# Side-chain swaps in a minibinder against a bacterial DUF4433 protein

The target was a bacterial DUF4433 domain-containing protein, and the sequence used may represent a single domain of it. Its binding site combined helices, strands and loops, presenting aromatic and aliphatic side chains among polar and charged ones. The binder was a helical miniprotein of 93 residues.

Target sequence: MNVTEVIAGRGIEEVLHFTTNHGLTGILRTGAIMSRKRLPDEDRLVYIFEPNAKYRRDIEWLNYVNLSISDINWSFFNIAANKWYKGTEKWWCILSFRPEIMEHEGVIFSTTNNKYDACKREAGYSGLEALFGSPIIEYDSGDIAIRGTNHLSNRPTSNQAEVLYPKKLSIDFLQKIYVRHEEELDALAGIFEFLSIPPVNVELAPGRFLGEQHQ

Starting binder: GKTKEEYEDEMLADFSINEAYQHLMGLVVMNEPLTDEQIEEAKEALNIIVEGIKPIDKEEGEEVEKERNVIHEEVPRRDIPKALLKVLEKVGY

Here is the predicted structure of the unmutated complex.
Amino acid sequence: MNVTEVIAGRGIEEVLHFTTNHGLTGILRTGAIMSRKRLPDEDRLVYIFEPNAKYRRDIEWLNYVNLSISDINWSFFNIAANKWYKGTEKWWCILSFRPEIMEHEGVIFSTTNNKYDACKREAGYSGLEALFGSPIIEYDSGDIAIRGTNHLSNRPTSNQAEVLYPKKLSIDFLQKIYVRHEEELDALAGIFEFLSIPPVNVELAPGRFLGEQHQ
Amino acid sequence: GKTKEEYEDEMLADFSINEAYQHLMGLVVMNEPLTDEQIEEAKEALNIIVEGIKPIDKEEGEEVEKERNVIHEEVPRRDIPKALLKVLEKVGY
Repeated sequence: MNVTEVIAGRGIEEVLHFTTNHGLTGILRTGAIMSRKRLPDEDRLVYIFEPNAKYRRDIEWLNYVNLSISDINWSFFNIAANKWYKGTEKWWCILSFRPEIMEHEGVIFSTTNNKYDACKREAGYSGLEALFGSPIIEYDSGDIAIRGTNHLSNRPTSNQAEVLYPKKLSIDFLQKIYVRHEEELDALAGIFEFLSIPPVNVELAPGRFLGEQHQ
Repeated sequence: GKTKEEYEDEMLADFSINEAYQHLMGLVVMNEPLTDEQIEEAKEALNIIVEGIKPIDKEEGEEVEKERNVIHEEVPRRDIPKALLKVLEKVGY
């Protein structure tokens, strides 16, 4: 069995990345979502500005772009959206990539949030299949994701499951952009024109930005 | 281990840095002069990135000899990354 067969068998149609218009304009100008490791000499910036540095244990993952399968990480999106600062005109969008990117060399799959100690990481067919297993331990043994009878086949068991794409993800694989509000359709069309780049299909899809609603 | 809140704070910091980085790199690849607004956006993005960068440390909570000494006031230009130099030049530093 291989990644291609899992994609087809589960009906996976997209791999997602949420960002703001600020990140988006950068991505469109450079032609890719870049991993943070692409900022060379990161340690030397520390010397310039006196970091109030904290120990980092996740340096090896800075060479990866974090993506979601079929749905965004709603838990994290809600946190980011509630804490996003004001001052500039910022709005959210979701970048939808062709699922074939999961077949690319070096792609790693994480069963839940890659920062959680309990996550399992693996490449290839077995790595991708593990995201659809049940149960998935998330933060700790008391925080478990399971697949109910109504859990969609193309959605990982954990809402926080990740695709870790190495180095940078080219917009050559970008198939669609989702926005929340009608005015953002016009704003995005303006961005394509201003940057003199071919437009990408844009869809008004406020439902894709909703986190889980309960109690 | 970290609390759930500590993980969330780290995710937010990483998200903020990644957003700033994408935006800044977009400005760096432009051939045109930056507008005043773009200069201010670049300065803000640079500050976010700089504040978020942490030294590599292999010890958890233990004292680690920091060979990368902190230098606040003086850094030779040759030691500044080329991408950052392009940003500094575009914003007028």

All structures and outcomes described here were predicted by computation, and none was measured in an assay. In each trial, a script made two swaps in the incumbent, the best design up to that point, and the variant was compared with it.

## Trial 1: Tyr7Gln/Gly26Trp

In the binder's first helix, Tyr7 lay against target Lys115, Tyr116 and Tyr139 and hydrogen-bonded to Asp117, while Gly26 grazed target Gly26, Arg29 and Thr30. Predicted binding moved sharply downward, and the starting design remained the incumbent.

Gln7 retained only Tyr116 and added a hydrogen bond to target Asp140. Trp26 reached target Thr25, Arg29, Phe194 and Leu195. The binder shifted, and its Lys2 and Lys4 lost their bonds to target Tyr139 and Asp143. Either the missing tyrosine ring or the bulk of tryptophan could have been responsible.

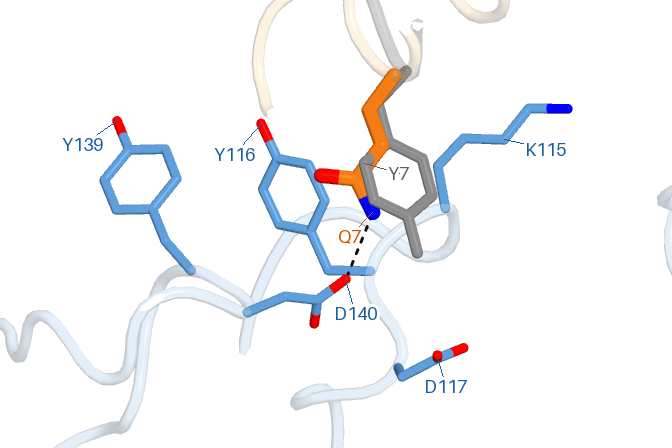
Tyr7Gln is shown with the old side chain in gray, the new one in orange, and target Lys115, Tyr116, Asp117, Tyr139 and Asp140 in blue. Dashes in these pictures mark polar contacts in a single prediction; only those that persist from model to model count as bonds in the text.

## Trial 2: Leu12Met/Ala45Asp

Leu12, in the first helix, touched target Phe76, Ile79, Ala80 and Lys83. Ala45, in the second, had no stable partner. Introducing the swaps gave tighter predicted binding, and both were carried forward.

Met12 kept the first three contacts and exchanged Lys83 for target Trp84 and Tyr85, while Asp45 hydrogen-bonded to target His22. As the binder resettled, its Phe15 and Ser16 also engaged Tyr85. Flexible methionine may have suited this aromatic patch better than branched leucine, but the new polar bond could equally have contributed.

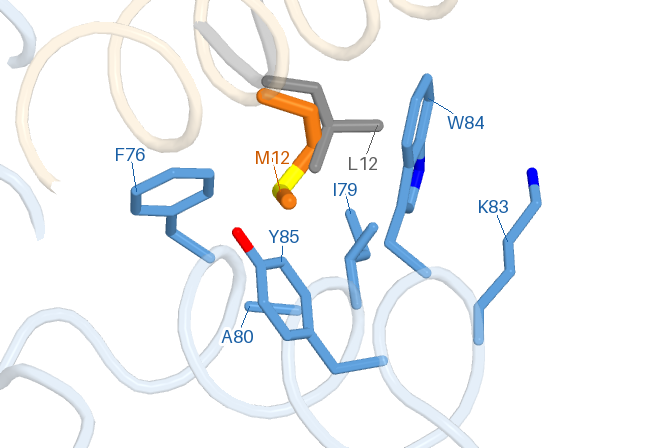
Leu12Met is shown with target Phe76, Ile79, Ala80, Lys83, Trp84 and Tyr85.

## Trial 3: Ile56Met/Pro81Ile

Ile56, in the second helix, brushed target Tyr55, and Pro81, in the fourth, rested on target Leu45. The variant came out level with the incumbent in the predictions and was set aside.

Met56 made fuller contact with Tyr55, whereas Ile81 lost its partner. These changes may have cancelled, or both may have mattered little.

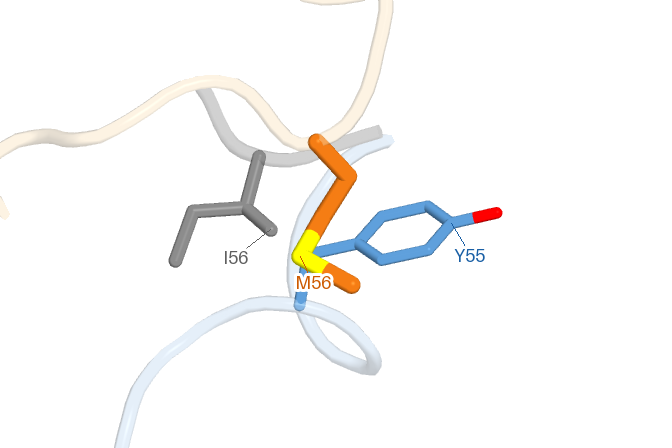
Ile56Met is shown with target Tyr55, with the old binder laid onto the new pose.

## Trial 4: Asp14Glu/Pro81Asn

Asp14, in the first helix, formed salt bridges with target Arg36 and Lys115, and Pro81 touched target Leu45. The swaps seemed inconsequential for predicted binding and were not kept.

Glu14 bridged to target Arg56 and Lys115 but also approached the similarly charged Asp58. This basic patch apparently accepted either acid. Asn81 left Leu45, again without evident cost.

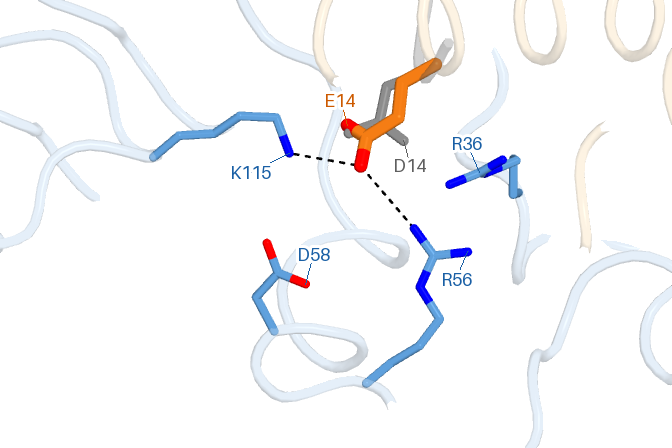
Asp14Glu is shown with target Arg36, Arg56, Asp58 and Lys115.

## Trial 5: Asp79Asn/Pro81Phe

In the fourth helix, Asp79 made glancing contact with target Ile48, and Pro81 met target Leu45. Our calculations indicated that the swaps were neutral toward complex formation, so the incumbent stood.

Neither new residue held a contact, although repositioning brought binder Pro55 and Glu60 against target Tyr55. With three chemically different replacements tolerated, Pro81 appeared dispensable.

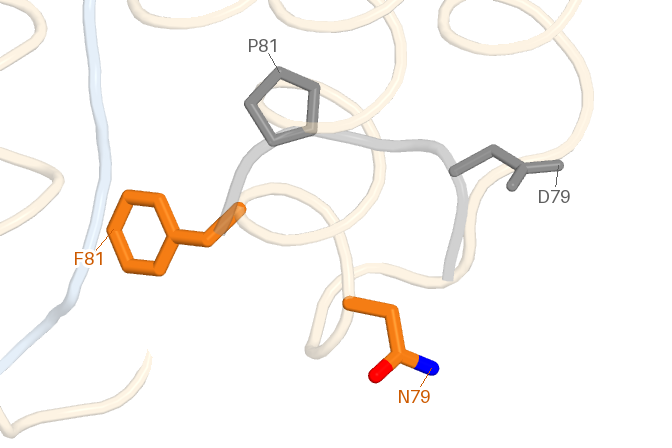
Pro81Phe and Asp79Asn are shown with the old binder laid onto the new pose and no target residue near enough to draw.

## Trial 6: Glu51Asn/Arg78Lys

Neither Glu51, in the second helix, nor Arg78, in the fourth, had a consistent target partner. Predicted binding moved in neither direction, and the incumbent was retained.

Asn51 only skimmed target Asn52, and Lys78 remained free. Elsewhere, binder Glu8 gained bonds to target Lys83 and Trp84 while binder Ser16 lost its bond to Tyr85, possibly an even exchange.

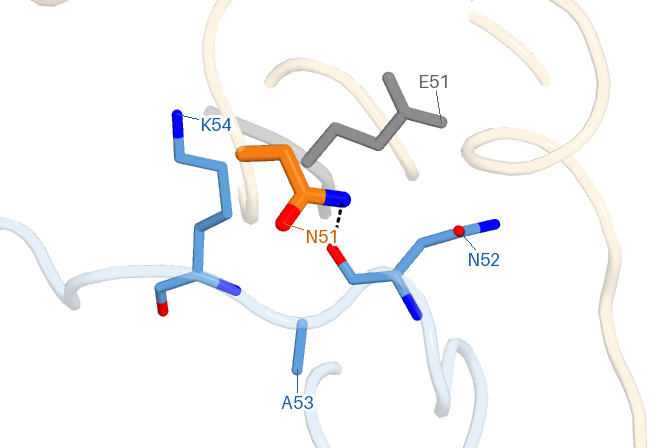
Glu51Asn is shown with target Asn52, Ala53 and Lys54.

## Trial 7: Asp45Glu/Gly52Pro

In the second helix, Asp45 hydrogen-bonded to target His22, while Gly52 had no lasting contact. Introducing these swaps loosened predicted binding, and they were discarded.

Glu45 preserved the bond and Pro52 found no partner, but the binder moved and its Gln22 lost contacts with target Gly26, Thr30 and Ala32. Proline cannot donate a backbone hydrogen bond and may have distorted the helix, although the longer acid could also have displaced the binder.

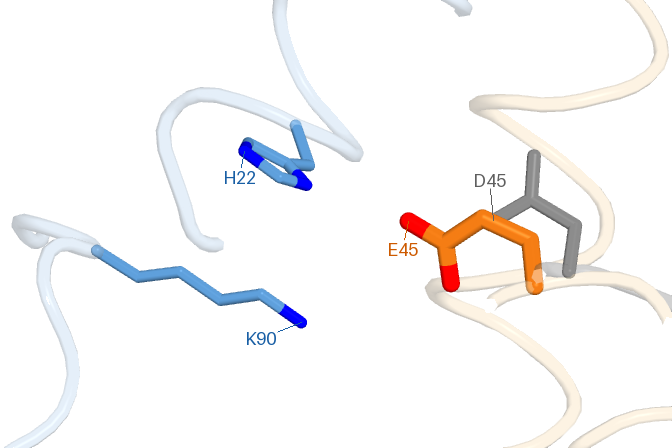
Asp45Glu is shown with target His22 and Lys90.

## Trial 8: His23Ser/Val29Asn

In the first helix, His23 touched and hydrogen-bonded to target His22, and Val29 lay against target Arg29 and Thr30. The variant was computed to be level with the incumbent and was not adopted.

Ser23 preserved both interactions, suggesting that a ring was not required there. Asn29 traded packing for a hydrogen bond to the backbone of Arg29. Binder Gln22 lost the same contacts as in trial 7, so their loss alone probably did not explain that earlier decline.

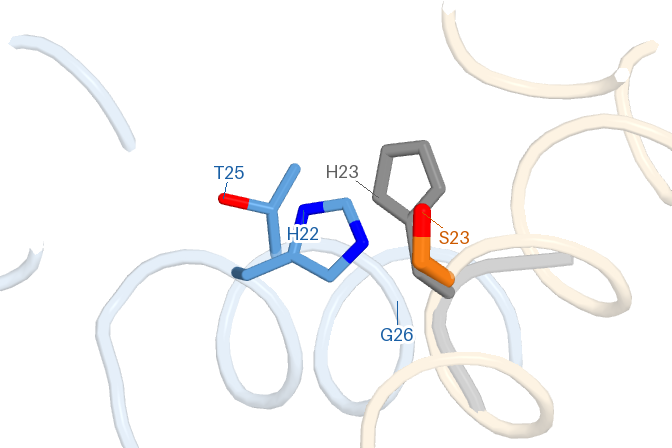
His23Ser is shown with target His22, Thr25 and Gly26.

## Trial 9: Glu19Arg/Gln22Thr

Both positions lay in the first helix. Glu19 hydrogen-bonded to target Thr19 and Thr20 and to the backbone of Thr20 and Gly23. Gln22 touched target Gly23, Gly26, Ile27 and Met34, and bonded to Thr30 and the backbone of Ala32 and Met34. The swaps appeared strongly unfavorable to predicted binding and were rejected.

Arg19 lost those hydrogen bonds, gained one to target Tyr85 and sat near the positive charge of target Lys90. Thr22 kept only its contacts with Gly26 and Ile27. Arginine cannot replace a carboxylate as an acceptor, and threonine was probably too short to reach the backbone, though the two effects were not separated.

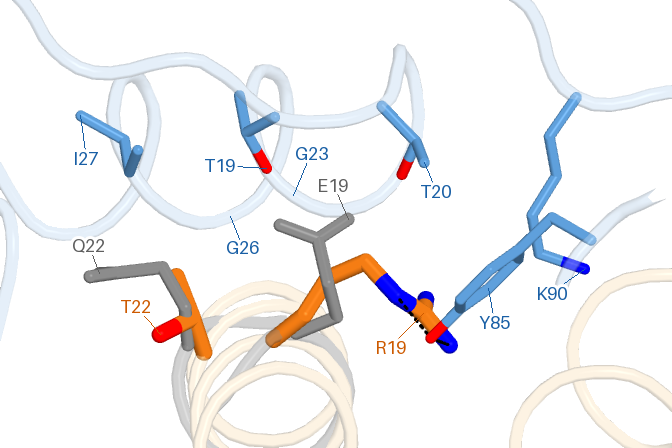
Gln22Thr and Glu19Arg are shown with target Thr19, Thr20, Gly23, Gly26, Ile27, Tyr85 and Lys90.

## Trial 10: Gln38Asp/His72Glu

Gln38, in the second helix, lightly touched target Arg29, and His72, in the third, had no regular partner. Our calculations indicated no appreciable effect on complex formation, and the incumbent stayed.

Neither acid engaged the target. Asp38 formed no salt bridge with Arg29, perhaps because it was too short.

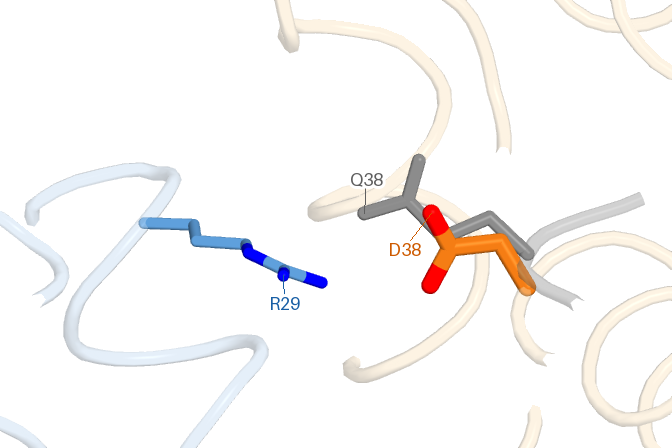
Gln38Asp is shown with target Arg29.

## Trial 11: Gln38Met/Ile56Ala

These second-helix residues made only marginal contacts, Gln38 with target Arg29 and Ile56 with target Tyr55. Predicted binding showed no clear change, and neither swap was kept.

Met38 still only brushed Arg29, and Ala56 lost contact. Together with trials 3 and 10, this suggested that both positions were peripheral.

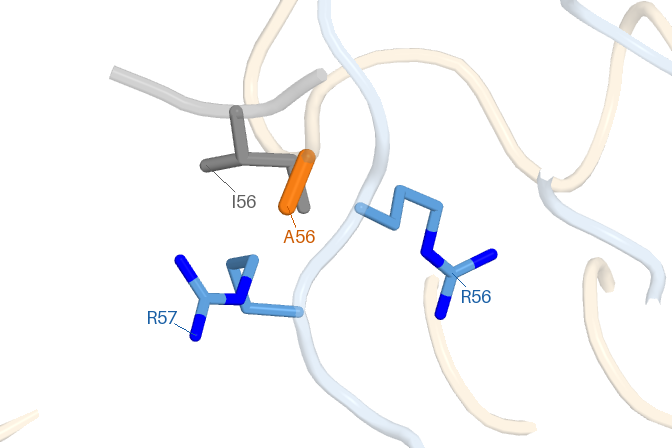
Ile56Ala is shown with target Arg56 and Arg57.

## Trial 12: Glu67Met/Lys86Glu

Neither Glu67, in the third helix, nor Lys86, in the fourth, touched the target consistently. With these swaps, modelled binding tightened, and the variant became the incumbent.

The new residues also lacked stable partners. The binder shifted, its Gln22 gaining a hydrogen bond to the backbone of target Gly26 and its Asp14 losing the bridge to target Arg36. The contacts did not explain the gain.

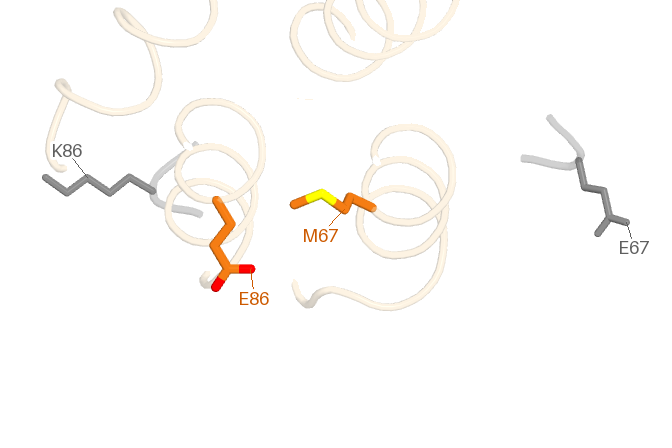
Glu67Met and Lys86Glu are shown with the old binder laid onto the new pose and no target residue near enough to draw.

## Trial 13: Ser16Lys/Lys90Glu

Binder Ser16, in the first helix, hydrogen-bonded to target Tyr85, while binder Lys90, in the fourth, had no persistent contact. The variant fell behind the incumbent in predicted binding and was dropped.

Lys16 merely grazed target Trp84 and Tyr85, and Glu90 remained unpaired. Because the serine's bond had been lost harmlessly in trial 6, a long, charged side chain fitting poorly beside these rings seemed a likelier cause, though Glu90 could not be excluded.

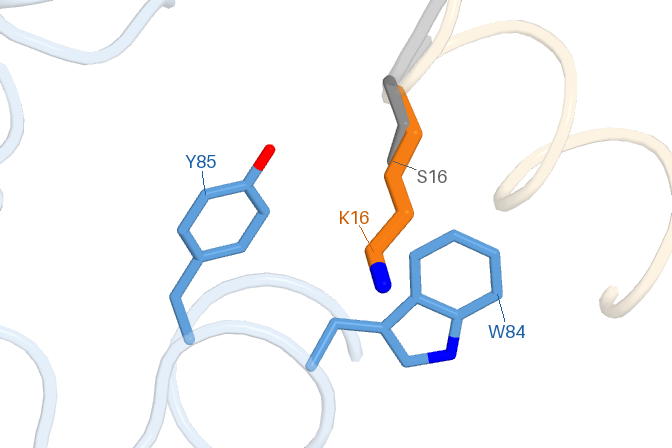
Ser16Lys is shown with target Trp84 and Tyr85.

## Trial 14: Tyr7Lys/Val75Ala

Tyr7 again lay against target Lys115, Tyr116 and Tyr139 and bonded to Asp117. Val75, in a loop, had no firm contact. The swaps seemed unfavorable to predicted binding, and the incumbent remained.

Lys7 touched Tyr116, bonded to the backbone of Lys115 and formed salt bridges with target Asp117 and Asp140, while Ala75 stayed free. As in trial 1, binder Lys2 and Lys4 lost their bonds. The new charge pairs may not have compensated, or the smaller Ala75 may have weakened the binder's own packing.

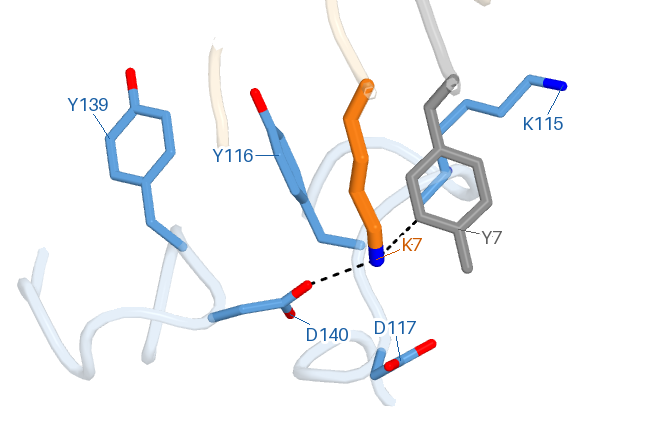
Tyr7Lys is shown with target Lys115, Tyr116, Asp117, Tyr139 and Asp140.

## Trial 15: Tyr7Lys/His23Phe

Tyr7 had the same partners as before, and His23 touched and hydrogen-bonded to target His22. Our calculations indicated that this combination was neutral toward complex formation, and it was not carried forward.

Lys7 touched target Tyr116 and bridged to Asp140, and binder Lys2 and Lys4 again lost their bonds. Phe23 gave up the hydrogen bond but lay against target His22 and Thr25. Either phenylalanine offset a cost of Lys7, or Val75Ala had contributed to the previous decline.

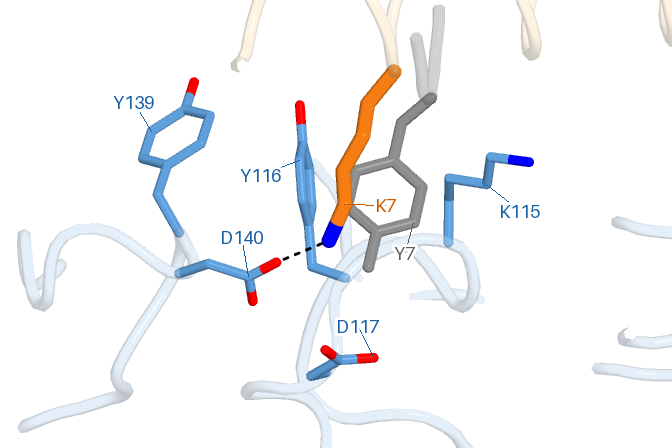
Tyr7Lys is shown with target Lys115, Tyr116, Asp117, Tyr139 and Asp140.

## Trial 16: His23Phe/Ile48Leu

His23 was paired with target His22, whereas binder Ile48, in the second helix, had no steady partner. The direction of predicted binding was flat, leaving the incumbent in place.

Phe23 again met target His22 and Thr25, and Leu48 made no contact. Nonpolar packing apparently substituted for the hydrogen bond without improving on it.

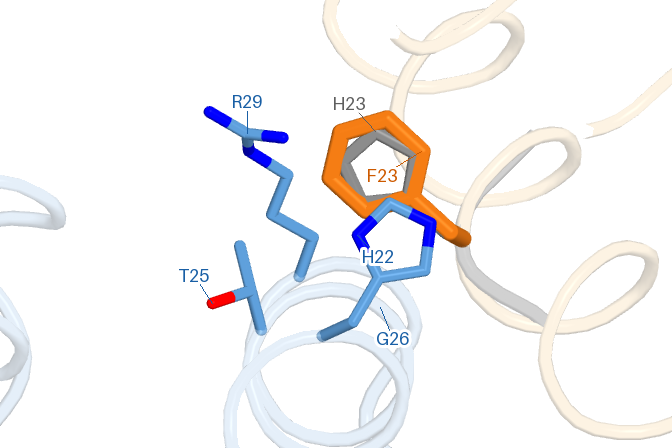
His23Phe is shown with target His22, Thr25, Gly26 and Arg29.

## Trial 17: His23Phe/Val28Tyr

His23 touched and bonded to target His22, while Val28, further along the first helix, had no stable contact. Introducing the pair gave tighter predicted binding, and both swaps were kept.

Phe23 rested on His22. Tyr28 reached target Leu39 and Asp43 and hydrogen-bonded to the latter, and the repositioned binder regained the bridge from its Asp14 to target Arg36. Tyrosine offered length, a packing surface and a hydroxyl that valine lacked. Since Phe23 had appeared in two neutral variants, Tyr28 was the likelier contributor, although it was never tried alone.

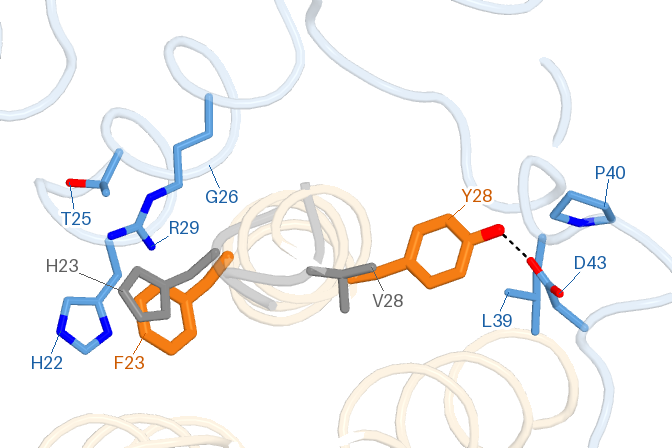
His23Phe and Val28Tyr are shown with target His22, Thr25, Gly26, Arg29, Leu39, Pro40 and Asp43.

## The final design

The best design overall carried Leu12Met/His23Phe/Val28Tyr/Ala45Asp/Glu67Met/Lys86Glu. It was predicted to bind far better than the starting design, with a confidently modelled interface.

Final binder: GKTKEEYEDEMMADFSINEAYQFLMGLYVMNEPLTDEQIEEAKEDLNIIVEGIKPIDKEEGEEVEKMRNVIHEEVPRRDIPKALLEVLEKVGY

In this model, binder Glu44 and Asp45 formed salt bridges with target Lys90. Binder Glu86 and Glu89 engaged target Arg44 and the nearby backbone, although no such Glu86 contact had been evident when it was introduced.

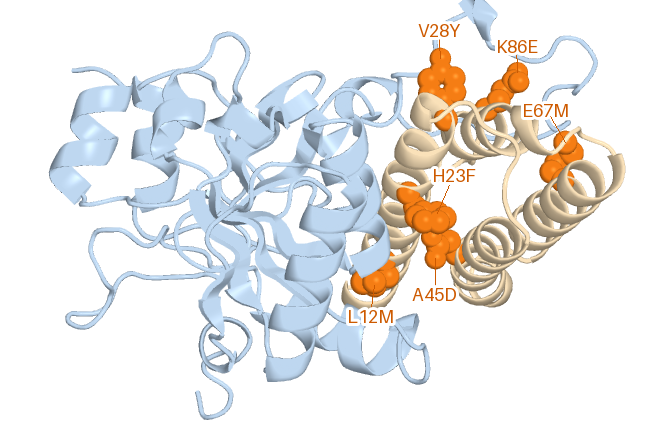
The whole final complex is shown with the target in pale blue, the binder in pale orange and the side chains that differ from the start as orange spheres.

## What the predictions favor for this target

The first helix carried most of the interface. The predictions favor hydrophobic side chains at binder positions 11, 12 and 15, against the target patch around Phe76, Trp84, Tyr85 and Trp92, although only position 12 was varied. They favor an acid at 14 for the target's basic residues, a carboxylate at 19 for target Thr19 and Thr20, and a long amide at 22 for the backbone of target Met34. Tyrosine appears suitable at 7, beside target Tyr116 and Tyr139, and at 28, reaching target Leu39 and Asp43. Outside that helix, aspartate at 45 suits target His22 and Lys90.

Binder positions 23, 38, 56 and 81 appeared tolerant. Because every swap had a companion, the warnings apply to pairs: the predictions most strongly disfavor Glu19Arg/Gln22Thr and Tyr7Gln/Gly26Trp, and also disfavor Asp45Glu/Gly52Pro, Ser16Lys/Lys90Glu and Tyr7Lys/Val75Ala. By inference, a design should avoid breaking the hydrogen bonds at 19 and 22, adding bulk at 16 or 26, or placing proline at 52.